Scientist: The target is D-dopachrome decarboxylase from Branchiostoma floridae: MKWNSFPMSLWHVGRSLSLAGVLQCRPFSICKPARMPIVHIKTNLTQDQISDDFIKDTVKMVSGQVGKAESRVVVHVDAGQRMYLAGFDPFLLFEISDIGTLEQEADREKYTKAFFDFRVSQKLPVKYERIEVVFHRLPANEVGQKGTLRSNIVI

The starting antibody Fv, numbered sequentially along each chain, is: VH: EVKLEESGGGLVQAGGSMKLSCVASGFTSGFISDNWVRQSPEKGLEWVAEIKDKYSRYATHYAESVKGRFSISRDDSRSTVYLQMNNLRAEDTGIYYCTRTRIKGLEYYSYWGQGTSVTVSS VL: DIVLTQSPASLAVSPGQRATISCRPSESLDQYGYILFNWFQQKPGQPPKLLIYAESNRASGVPARFTGSGSGTDFSLNIHPMEEDDIAMYFCQQDVKLPITFGGGTKLEIK

Here is the predicted structure of the unmutated complex.
């Protein structure tokens, strides 16, 4: 039922039907669907202010928060963007998209705190009030994977 | 409760080497950074080195005055932080504190050990 | 490097009165927003102890008579009312930009 904070997607699918997208289910554990969080970071901070290490650190932080393997986490950074909120001062938008991990308000609050802590730990020059976190809860039938819809790759 | 305990200090000749240890006990969560900070009458409090946790891939940073001579490392299995000091100079003399900073829920925590004395004789 | 200029170097205050310690960074810190600009207390023979973090937040167990304020290039620690237990050295610190730096310290005494 509960996953470690480190990414450990445990994928187990029994072979039975001709249904497309059958997940492999191991006999000794509860089958868990694959999760692929996408983290999209949009900012008017410059490319020089956003390092490859920042991207890798984002992968590790998100992996720890949602309990998925680092290899499953996608990070996309749009630095140097034209952004306006009462002026052109630095602004930082985190968008996280995922299947199944964003449903509970308590989890979204926990993730929000982690993103804000992350900004502080990374020493980014963005004021607290100019950071936003947006959650995109995705249904499996709106995500394509392995040549089909994710809803066809199930428990 | 986080508790930090340094050891390994003492008297050393200029050009010599010394390794400091810091044993950290107590559970911590959030973003963790382990540091060495030294204190002397001449320079006051001076940050020396940092090693971050696994979520920041154990990244290390050094004060310019020690870069290339000092090396910070961490052994999570022993809950211990090390500072390897090479080519020591008189200006490296001071009390060396092991510190842990923690960021969680926008709260900041700063834990300090009692310090270990390092004297570099010329 | 961000140099923190702390003043005064020494301050004597009567019990019950107000002690004010100033710390001025060599550059404005306003661009960072939520800023790890911190204050430490150090009693003789002891390591520094965190009093105030992020400009104005008291660390756990710190009495309400300690207040931090400021922004940009002008930060202060205020102690009111002054008590004998407050005799110590006080240091400001910035943990905003590497290298982490400290002020030169203020010795606070009872007048």
């Amino acid at each position: 039922m509960k996953w470690n904070s480190f990414p450990m997607s445990l994928w187990h699918v029994g072979r039975s039907l001709s249904l497309a997208g059958v997940l492999q289910c191991r006999p000794f554990s509860i089958c868990k669907p694959a999760r692929m969080p996408i983290v999209h970071i949009k900012t008017n901070l410059t490319q020089d202010q956003i390092s490859d290490d920042f991207i890798k650190d984002t992968v590790k932080m998100v992996s720890g928060q949602v309990g998925k393997a680092e290899s499953r986490v996608v990070v996309h950074v749009d630095a140097g963007q034209r952004m306006y909120l009462a002026g052109f001062d630095p602004f930082l938008l985190f968008e996280i998209s995922d299947i199944g991990t964003l449903e509970q308000e308590a989890d979204r609050e926990k993730y929000t705190k982690a993103f804000f802590d992350f900004r502080v730990s990374q020493k980014l020059p963005v004021k607290y009030e100019r950071i936003e976190v947006v959650f995109h809860r995705l249904p499996a039938n709106e995500v394509g994977q392995k040549g089909t819809l994710r809803s066809n790759i199930v428990i | 409760e986080v508790k930090l305990e340094e050891s390994g200090g003492g008297l050393v000749q200029a050009g010599g080497s010394m390794k400091l240890s810091c044993v950290a006990s107590g559970f911590t969560s959030g973003f963790i950074s382990d540091n060495w900070v030294r204190q002397s009458p001449e320079k006051g409090l001076e940050w020396v080195a940092e090693i971050k946790d696994k979520y920041s891939r154990y990244a290390t940073h050094y004060a310019e005055s020690v870069k290339g001579r000092f090396s910070i490392s961490r052994d999570d299995s022993r809950s211990t932080v090390y500072l390897q000091m090479n080519n020591l100079r008189a200006e490296d003399t001071g009390i060396y504190y092991c510190t842990r900073t923690r960021i969680k829920g926008l709260e900041y925590y700063s834990y300090w050990g009692q310090g270990t004395s390092v004297t570099v004789s010329s | 490097d961000i140099v923190l200029t702390q003043s005064p170097a020494s301050l004597a205050v009567s019990p019950g009165q107000r002690a004010t310690i100033s710390c001025r960074p060599s550059e404005s810190l306003d661009q960072y927003g939520y800023i790890l600009f911190n204050w430490f207390q150090q009693k003789p023979g002891q390591p520094p102890k965190l009093l105030i973090y992020a400009e104005s937040n008291r660390a756990s167990g710190v009495p309400a008579r300690f207040t931090g304020s400021g922004s940009g290039t002008d930060f202060s620690l205020n102690i009111h009312p002054m008590e004998e237990d407050d005799i110590a050295m006080y240091f400001c610190q910035q943990d905003v930009k590497l290298p982490i730096t400290f002020g030169g310290g203020t010795k606070l005494e009872i007048k």

All structures and binding outcomes here are computational predictions, not assay results.

Scientist: What does VH Lys54→Leu + VH Arg57→Ile do?

Colleague: It is expected to reduce affinity sharply, and no reliable pose emerges. VH Lys54 only grazes target Lys60, but VH Arg57 forms salt bridges with target Asp53 and Asp57. Isoleucine cannot pair with those acids, a plausible cause, though the substitutions come together.

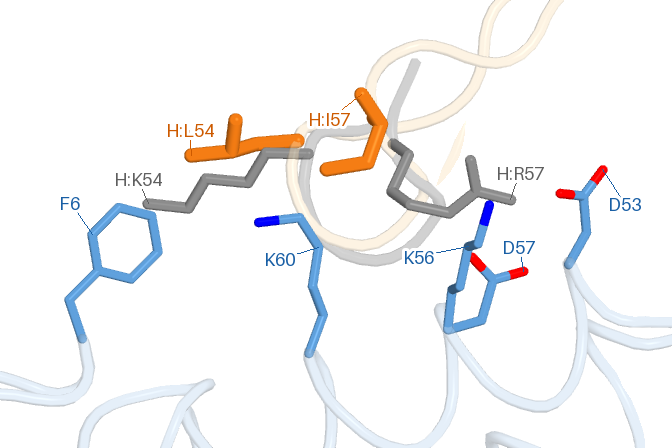
VH Arg57→Ile + VH Lys54→Leu overlaid on the earlier pose near target Asp53, Asp57 and Lys60, with old side chains gray, new ones orange and target residues blue. Dashes in these pictures mark polar contacts in a single prediction; some don't hold up in repeat predictions, and the text doesn't count them.

Scientist: And VH Ser56→Asn + VH Lys104→Arg + VL Val96→Met?

Colleague: The predicted effect is strongly negative, with no dependable pose. The original residues only brush the target, so their contacts don't explain it.

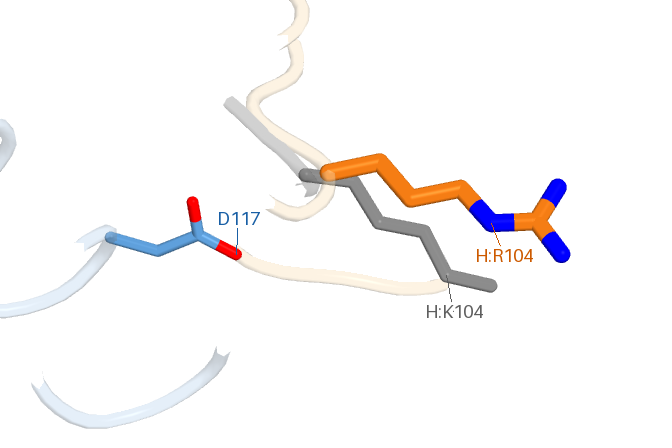
VH Lys104→Arg overlaid on the earlier pose beside target Asp117.

Scientist: How about VH Arg102→Ser + VL Gln31→Asn?

Colleague: This design is expected to be a much weaker binder, and its placement is uncertain. VH Arg102 has no lasting target contact and VL Gln31 skims the target's Pro125 to Lys127 loop, so the cause is unclear.

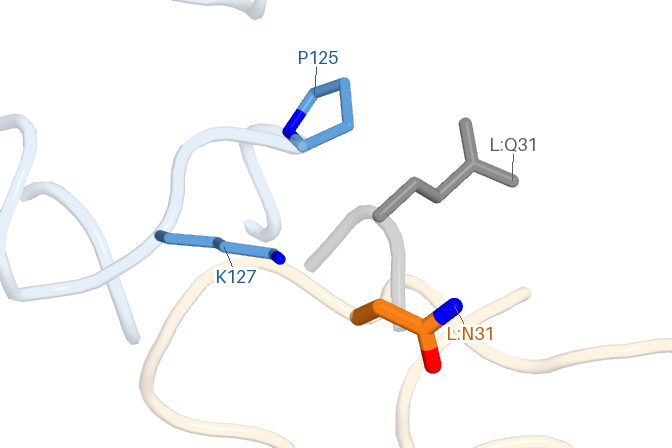
VL Gln31→Asn overlaid on the earlier pose near target Pro125 and Lys127.

Scientist: What about VH Lys54→Ser + VH Tyr55→Ile?

Colleague: The pair is expected to enhance affinity and becomes the current lead. VH Ser54 grazes target Lys60 as the lysine did, but without the like charge. VH Ile55 packs against target Met61, a hydrophobic match where tyrosine made only glancing contacts. Either could help.

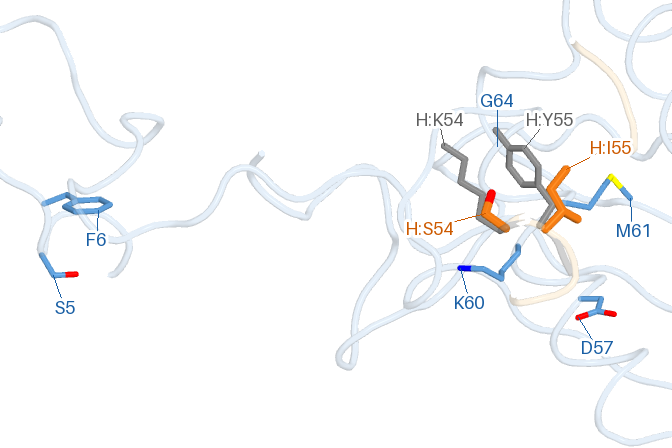
VH Tyr55→Ile + VH Lys54→Ser near target Lys60 and Met61.

Scientist: From there, VH Ile55→Tyr + VL Gln31→Asn?

Colleague: The predicted effect is large and negative, leaving no trustworthy pose. The reversion removes the isoleucine that meets target Met61. Yet the starting design tolerates tyrosine, so suspicion also falls on VL Asn31, present in two designs that fare poorly.

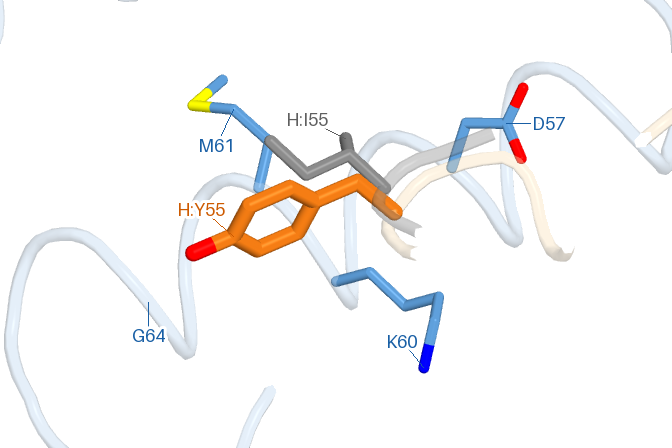
VH Ile55→Tyr overlaid on the earlier pose near target Lys60 and Met61.

Scientist: What happens with VH Leu106→Val + VL Asp95→Ser?

Colleague: That is expected to reduce affinity greatly, and the pose becomes uncertain. In the current lead, VH Leu106 rests on target Phe116, while VL Asp95 holds target Lys123 through a salt bridge and a backbone hydrogen bond. Valine has less reach and serine lacks the charge, so both may contribute.

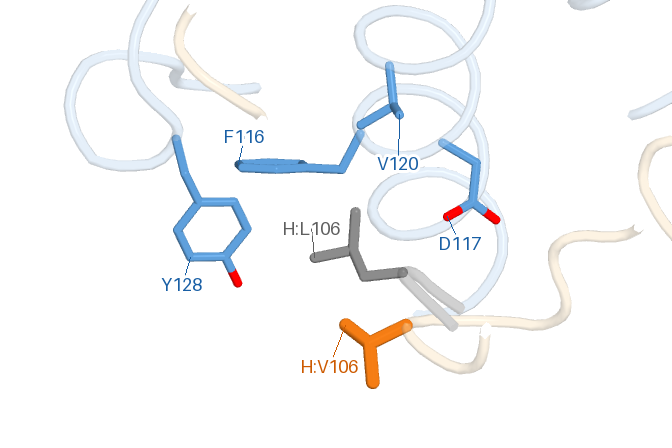
VH Leu106→Val overlaid on the earlier pose near target Phe116 and Asp117.

Scientist: And VH Phe31→Thr alone?

Colleague: A far weaker binder is expected, with no convincing pose. This CDR-H1 ring lies against target Met61, Asp117, Phe118 and Ser121. Small, polar threonine probably cannot cover that partly hydrophobic patch.

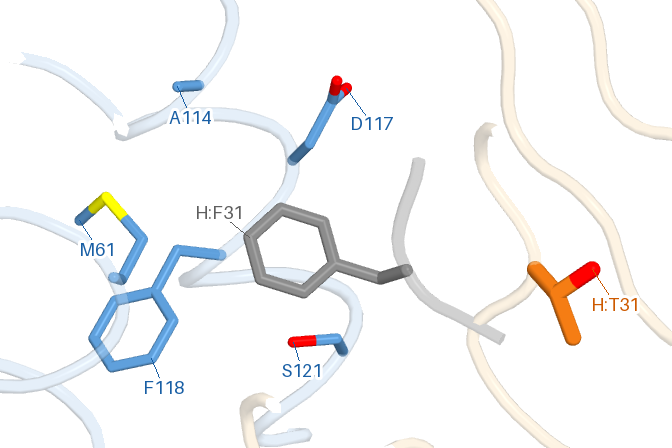
VH Phe31→Thr overlaid on the earlier pose near target Met61, Phe118 and Ser121.

Scientist: How does VH Ile103→Leu fare?

Colleague: Its predicted effect is strongly negative, and the complex cannot be placed reliably. VH Ile103, in CDR-H3, sits against the target helix at Asp117, Val120 and Ser121. Leucine is the same size but branches farther out, which suggests that shape matters here.

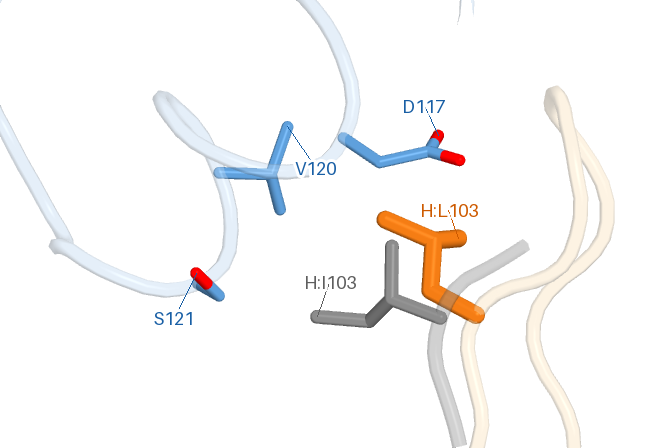
VH Ile103→Leu overlaid on the earlier pose near target Asp117, Val120 and Ser121.

Scientist: What of VH Gly105→Asp + VL Lys97→Thr + VL Leu98→Tyr?

Colleague: This is expected to be a stronger binder and becomes the current lead. VH Asp105 keeps glycine's backbone hydrogen bond to target Asp117 and adds packing with target Lys113, although it brings two acids close. VL Tyr98 lies against target Lys123, which leucine only brushed, and VL Thr97 removes a positive charge near that lysine. The credit cannot be divided.

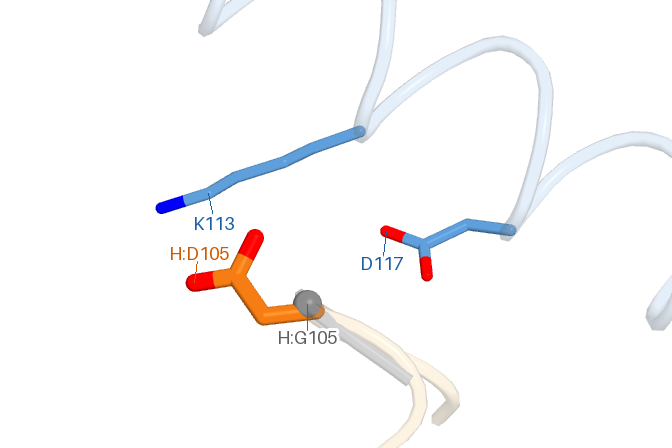
VH Gly105→Asp beside target Lys113 and Asp117.

Scientist: And VL Tyr32→Met?

Colleague: The predicted effect is about neutral, so the current lead stays. Methionine trades light contacts around target Pro125 for packing against target Lys127, and VL Tyr34 gains a backbone hydrogen bond to target Arg119, with no evident net benefit.

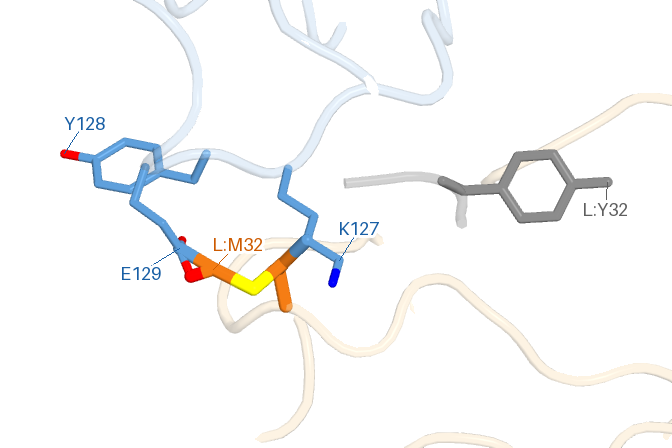
VL Tyr32→Met near target Lys127, with the old binder overlaid on the new pose.

Scientist: What does VH Phe27→Lys do?

Colleague: It is expected to reduce affinity. Neither residue touches the target consistently, but VH Phe31 loses its packing with target Met61, Asp117 and Phe118, despite new contacts from other VH residues. Perhaps VH Phe27 supports the shape of CDR-H1.

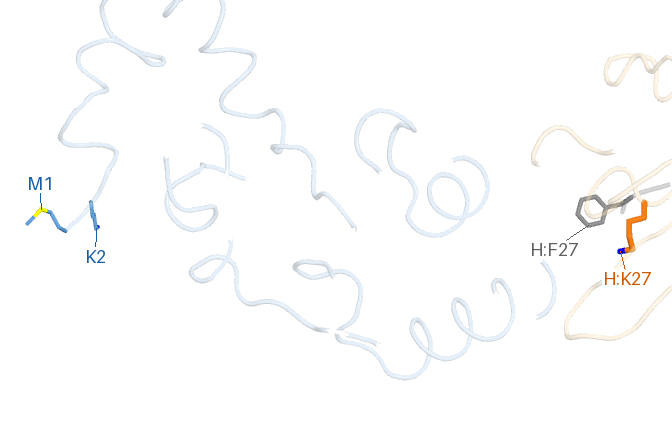
VH Phe27→Lys with target Met1 and Lys2.

Scientist: How about VL Asp95→Gln?

Colleague: The design is expected to be a much weaker binder, lacking a reliable pose. Glutamine can hydrogen bond but cannot keep the salt bridge to target Lys123. Serine here is also neutral, so both results fit a need for negative charge.

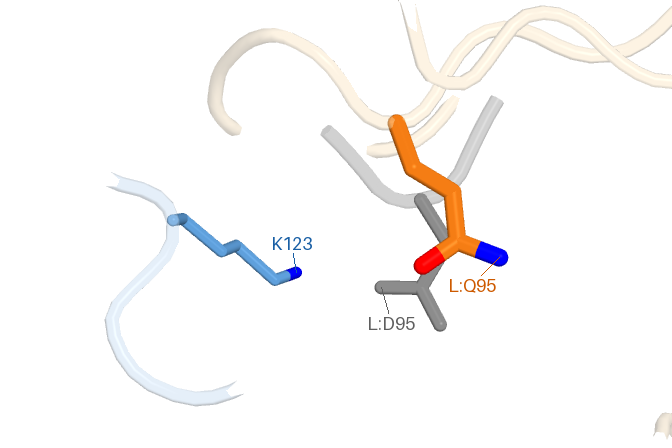
VL Asp95→Gln beside target Lys123.

Scientist: And VH Arg102→Ile?

Colleague: The predicted effect is positive, making this the current lead. Neither side chain holds a target contact, but the pose shifts: VH Phe31 gains packing with target Ala114, and VH Leu106 with target Lys113. The benefit seems indirect, perhaps through how CDR-H3 sits.

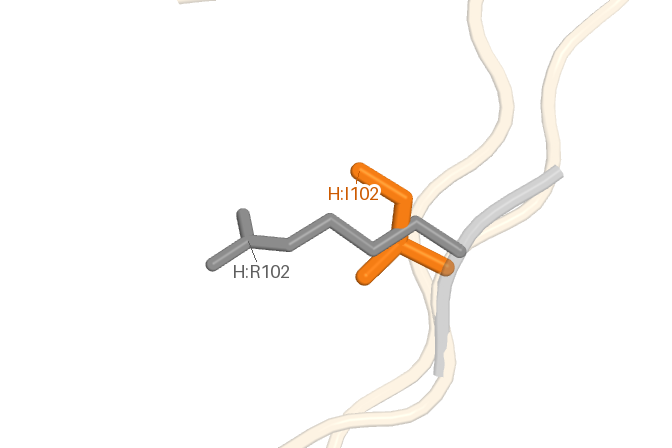
VH Arg102→Ile, with no target residue close enough to draw.

Scientist: What about VH Phe31→Tyr?

Colleague: It is expected to reduce affinity substantially. The ring keeps target Asp117, Phe118 and Ser121 but loses Met61 and Ala114. As the pose moves, VH Ile55 also leaves target Met61, and CDR-H3 loses packing with target Lys113. The added hydroxyl probably fits this hydrophobic spot poorly.

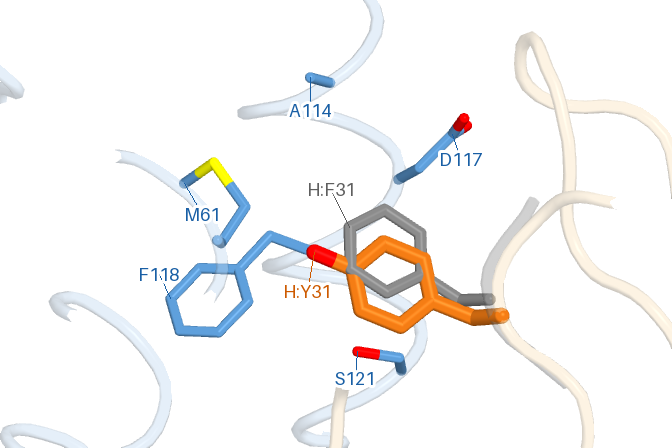
VH Phe31→Tyr among target Met61, Ala114 and Phe118.

Scientist: And VL Gly33→Glu?

Colleague: A weaker binder is expected. Glycine's backbone hydrogen bonds to that of target Lys127, whereas glutamate only skims target Pro125. The pose shifts, separating VL Tyr34 from target Val120 and VH Phe31 from target Ala114. A side chain here may obstruct the close backbone approach.

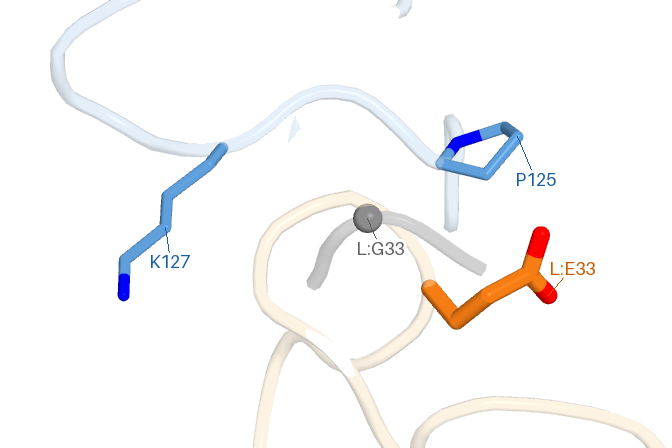
VL Gly33→Glu near target Pro125 and Lys127.

Scientist: What happens with VL Tyr98→Met?

Colleague: Predicted affinity is essentially unchanged, and the current lead stays. Both residues pack against target Lys123, so an aromatic ring appears optional.

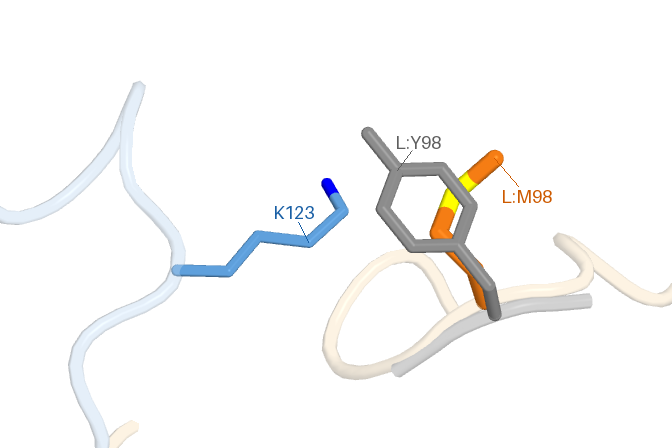
VL Tyr98→Met beside target Lys123.

Scientist: And VH Lys52→Gly + VH Arg57→Lys + VH Lys104→Phe?

Colleague: The predicted effect is strongly negative. VH Gly52 loses the hydrogen bond to target Ser121's backbone. VH Lys57, though still positive, loses both salt bridges and packs only against target Lys56. VH position 104 still just grazes target Asp117. In the shifted pose, VH Asp105 gains a salt bridge to target Lys113, apparently too little to compensate.

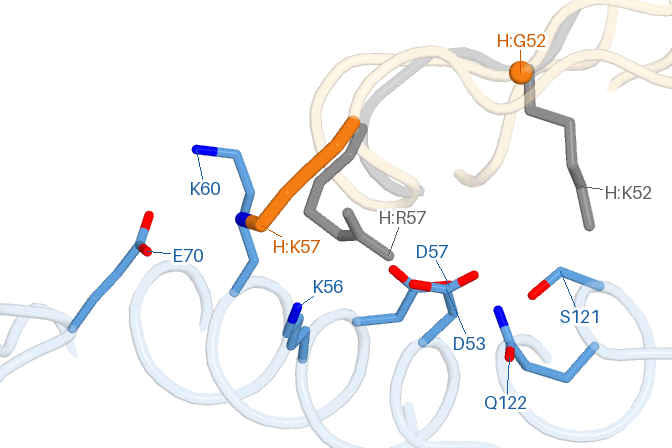
VH Arg57→Lys + VH Lys52→Gly near target Asp53, Asp57 and Ser121.

Scientist: Which design comes out best overall?

Colleague: The one carrying VH Lys54→Ser + VH Tyr55→Ile + VH Arg102→Ile + VH Gly105→Asp + VL Lys97→Thr + VL Leu98→Tyr. It is expected to be a much stronger binder than the start, and its interface is predicted with confidence.

Its sequence is: VH: EVKLEESGGGLVQAGGSMKLSCVASGFTSGFISDNWVRQSPEKGLEWVAEIKDSISRYATHYAESVKGRFSISRDDSRSTVYLQMNNLRAEDTGIYYCTRTIIKDLEYYSYWGQGTSVTVSS VL: DIVLTQSPASLAVSPGQRATISCRPSESLDQYGYILFNWFQQKPGQPPKLLIYAESNRASGVPARFTGSGSGTDFSLNIHPMEEDDIAMYFCQQDVTYPITFGGGTKLEIK

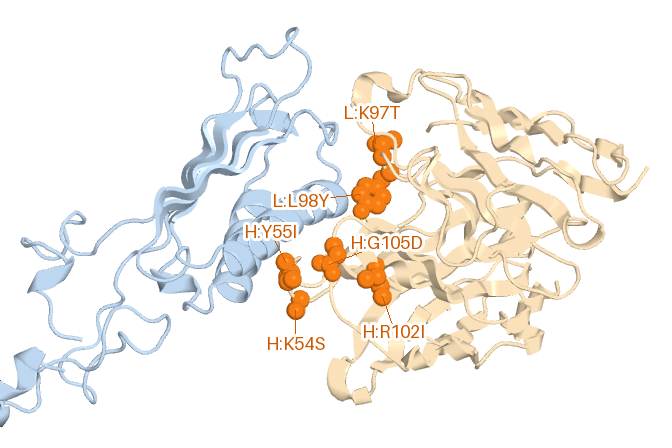
The final complex, with the target pale blue, the binder pale orange and side chains that differ from the start as orange spheres.

Scientist: So what does this target want from a binder?

Colleague: The predictions favor closely fitted hydrophobic side chains on its helices: VH Phe31 over target Met61 and Phe118, and VH Ile103 against target Val120. VH Ile55, VH Leu106, VL Tyr34 and VL Leu36 extend that packing. They favor VL Asp95's negative charge at target Lys123, with tyrosine or methionine at VL 98. Keeping VH Arg57 at target Asp53 and Asp57, and VH Lys52 at target Ser121, also looks prudent, though neither is changed alone.

Away from direct contact, they favor phenylalanine at VH 27 and isoleucine at VH 102. They disfavor a hydroxyl-bearing residue at VH 31, altered branching at VH 103, a neutral residue at VL 95, and replacing the glycine at VL 33 with glutamate.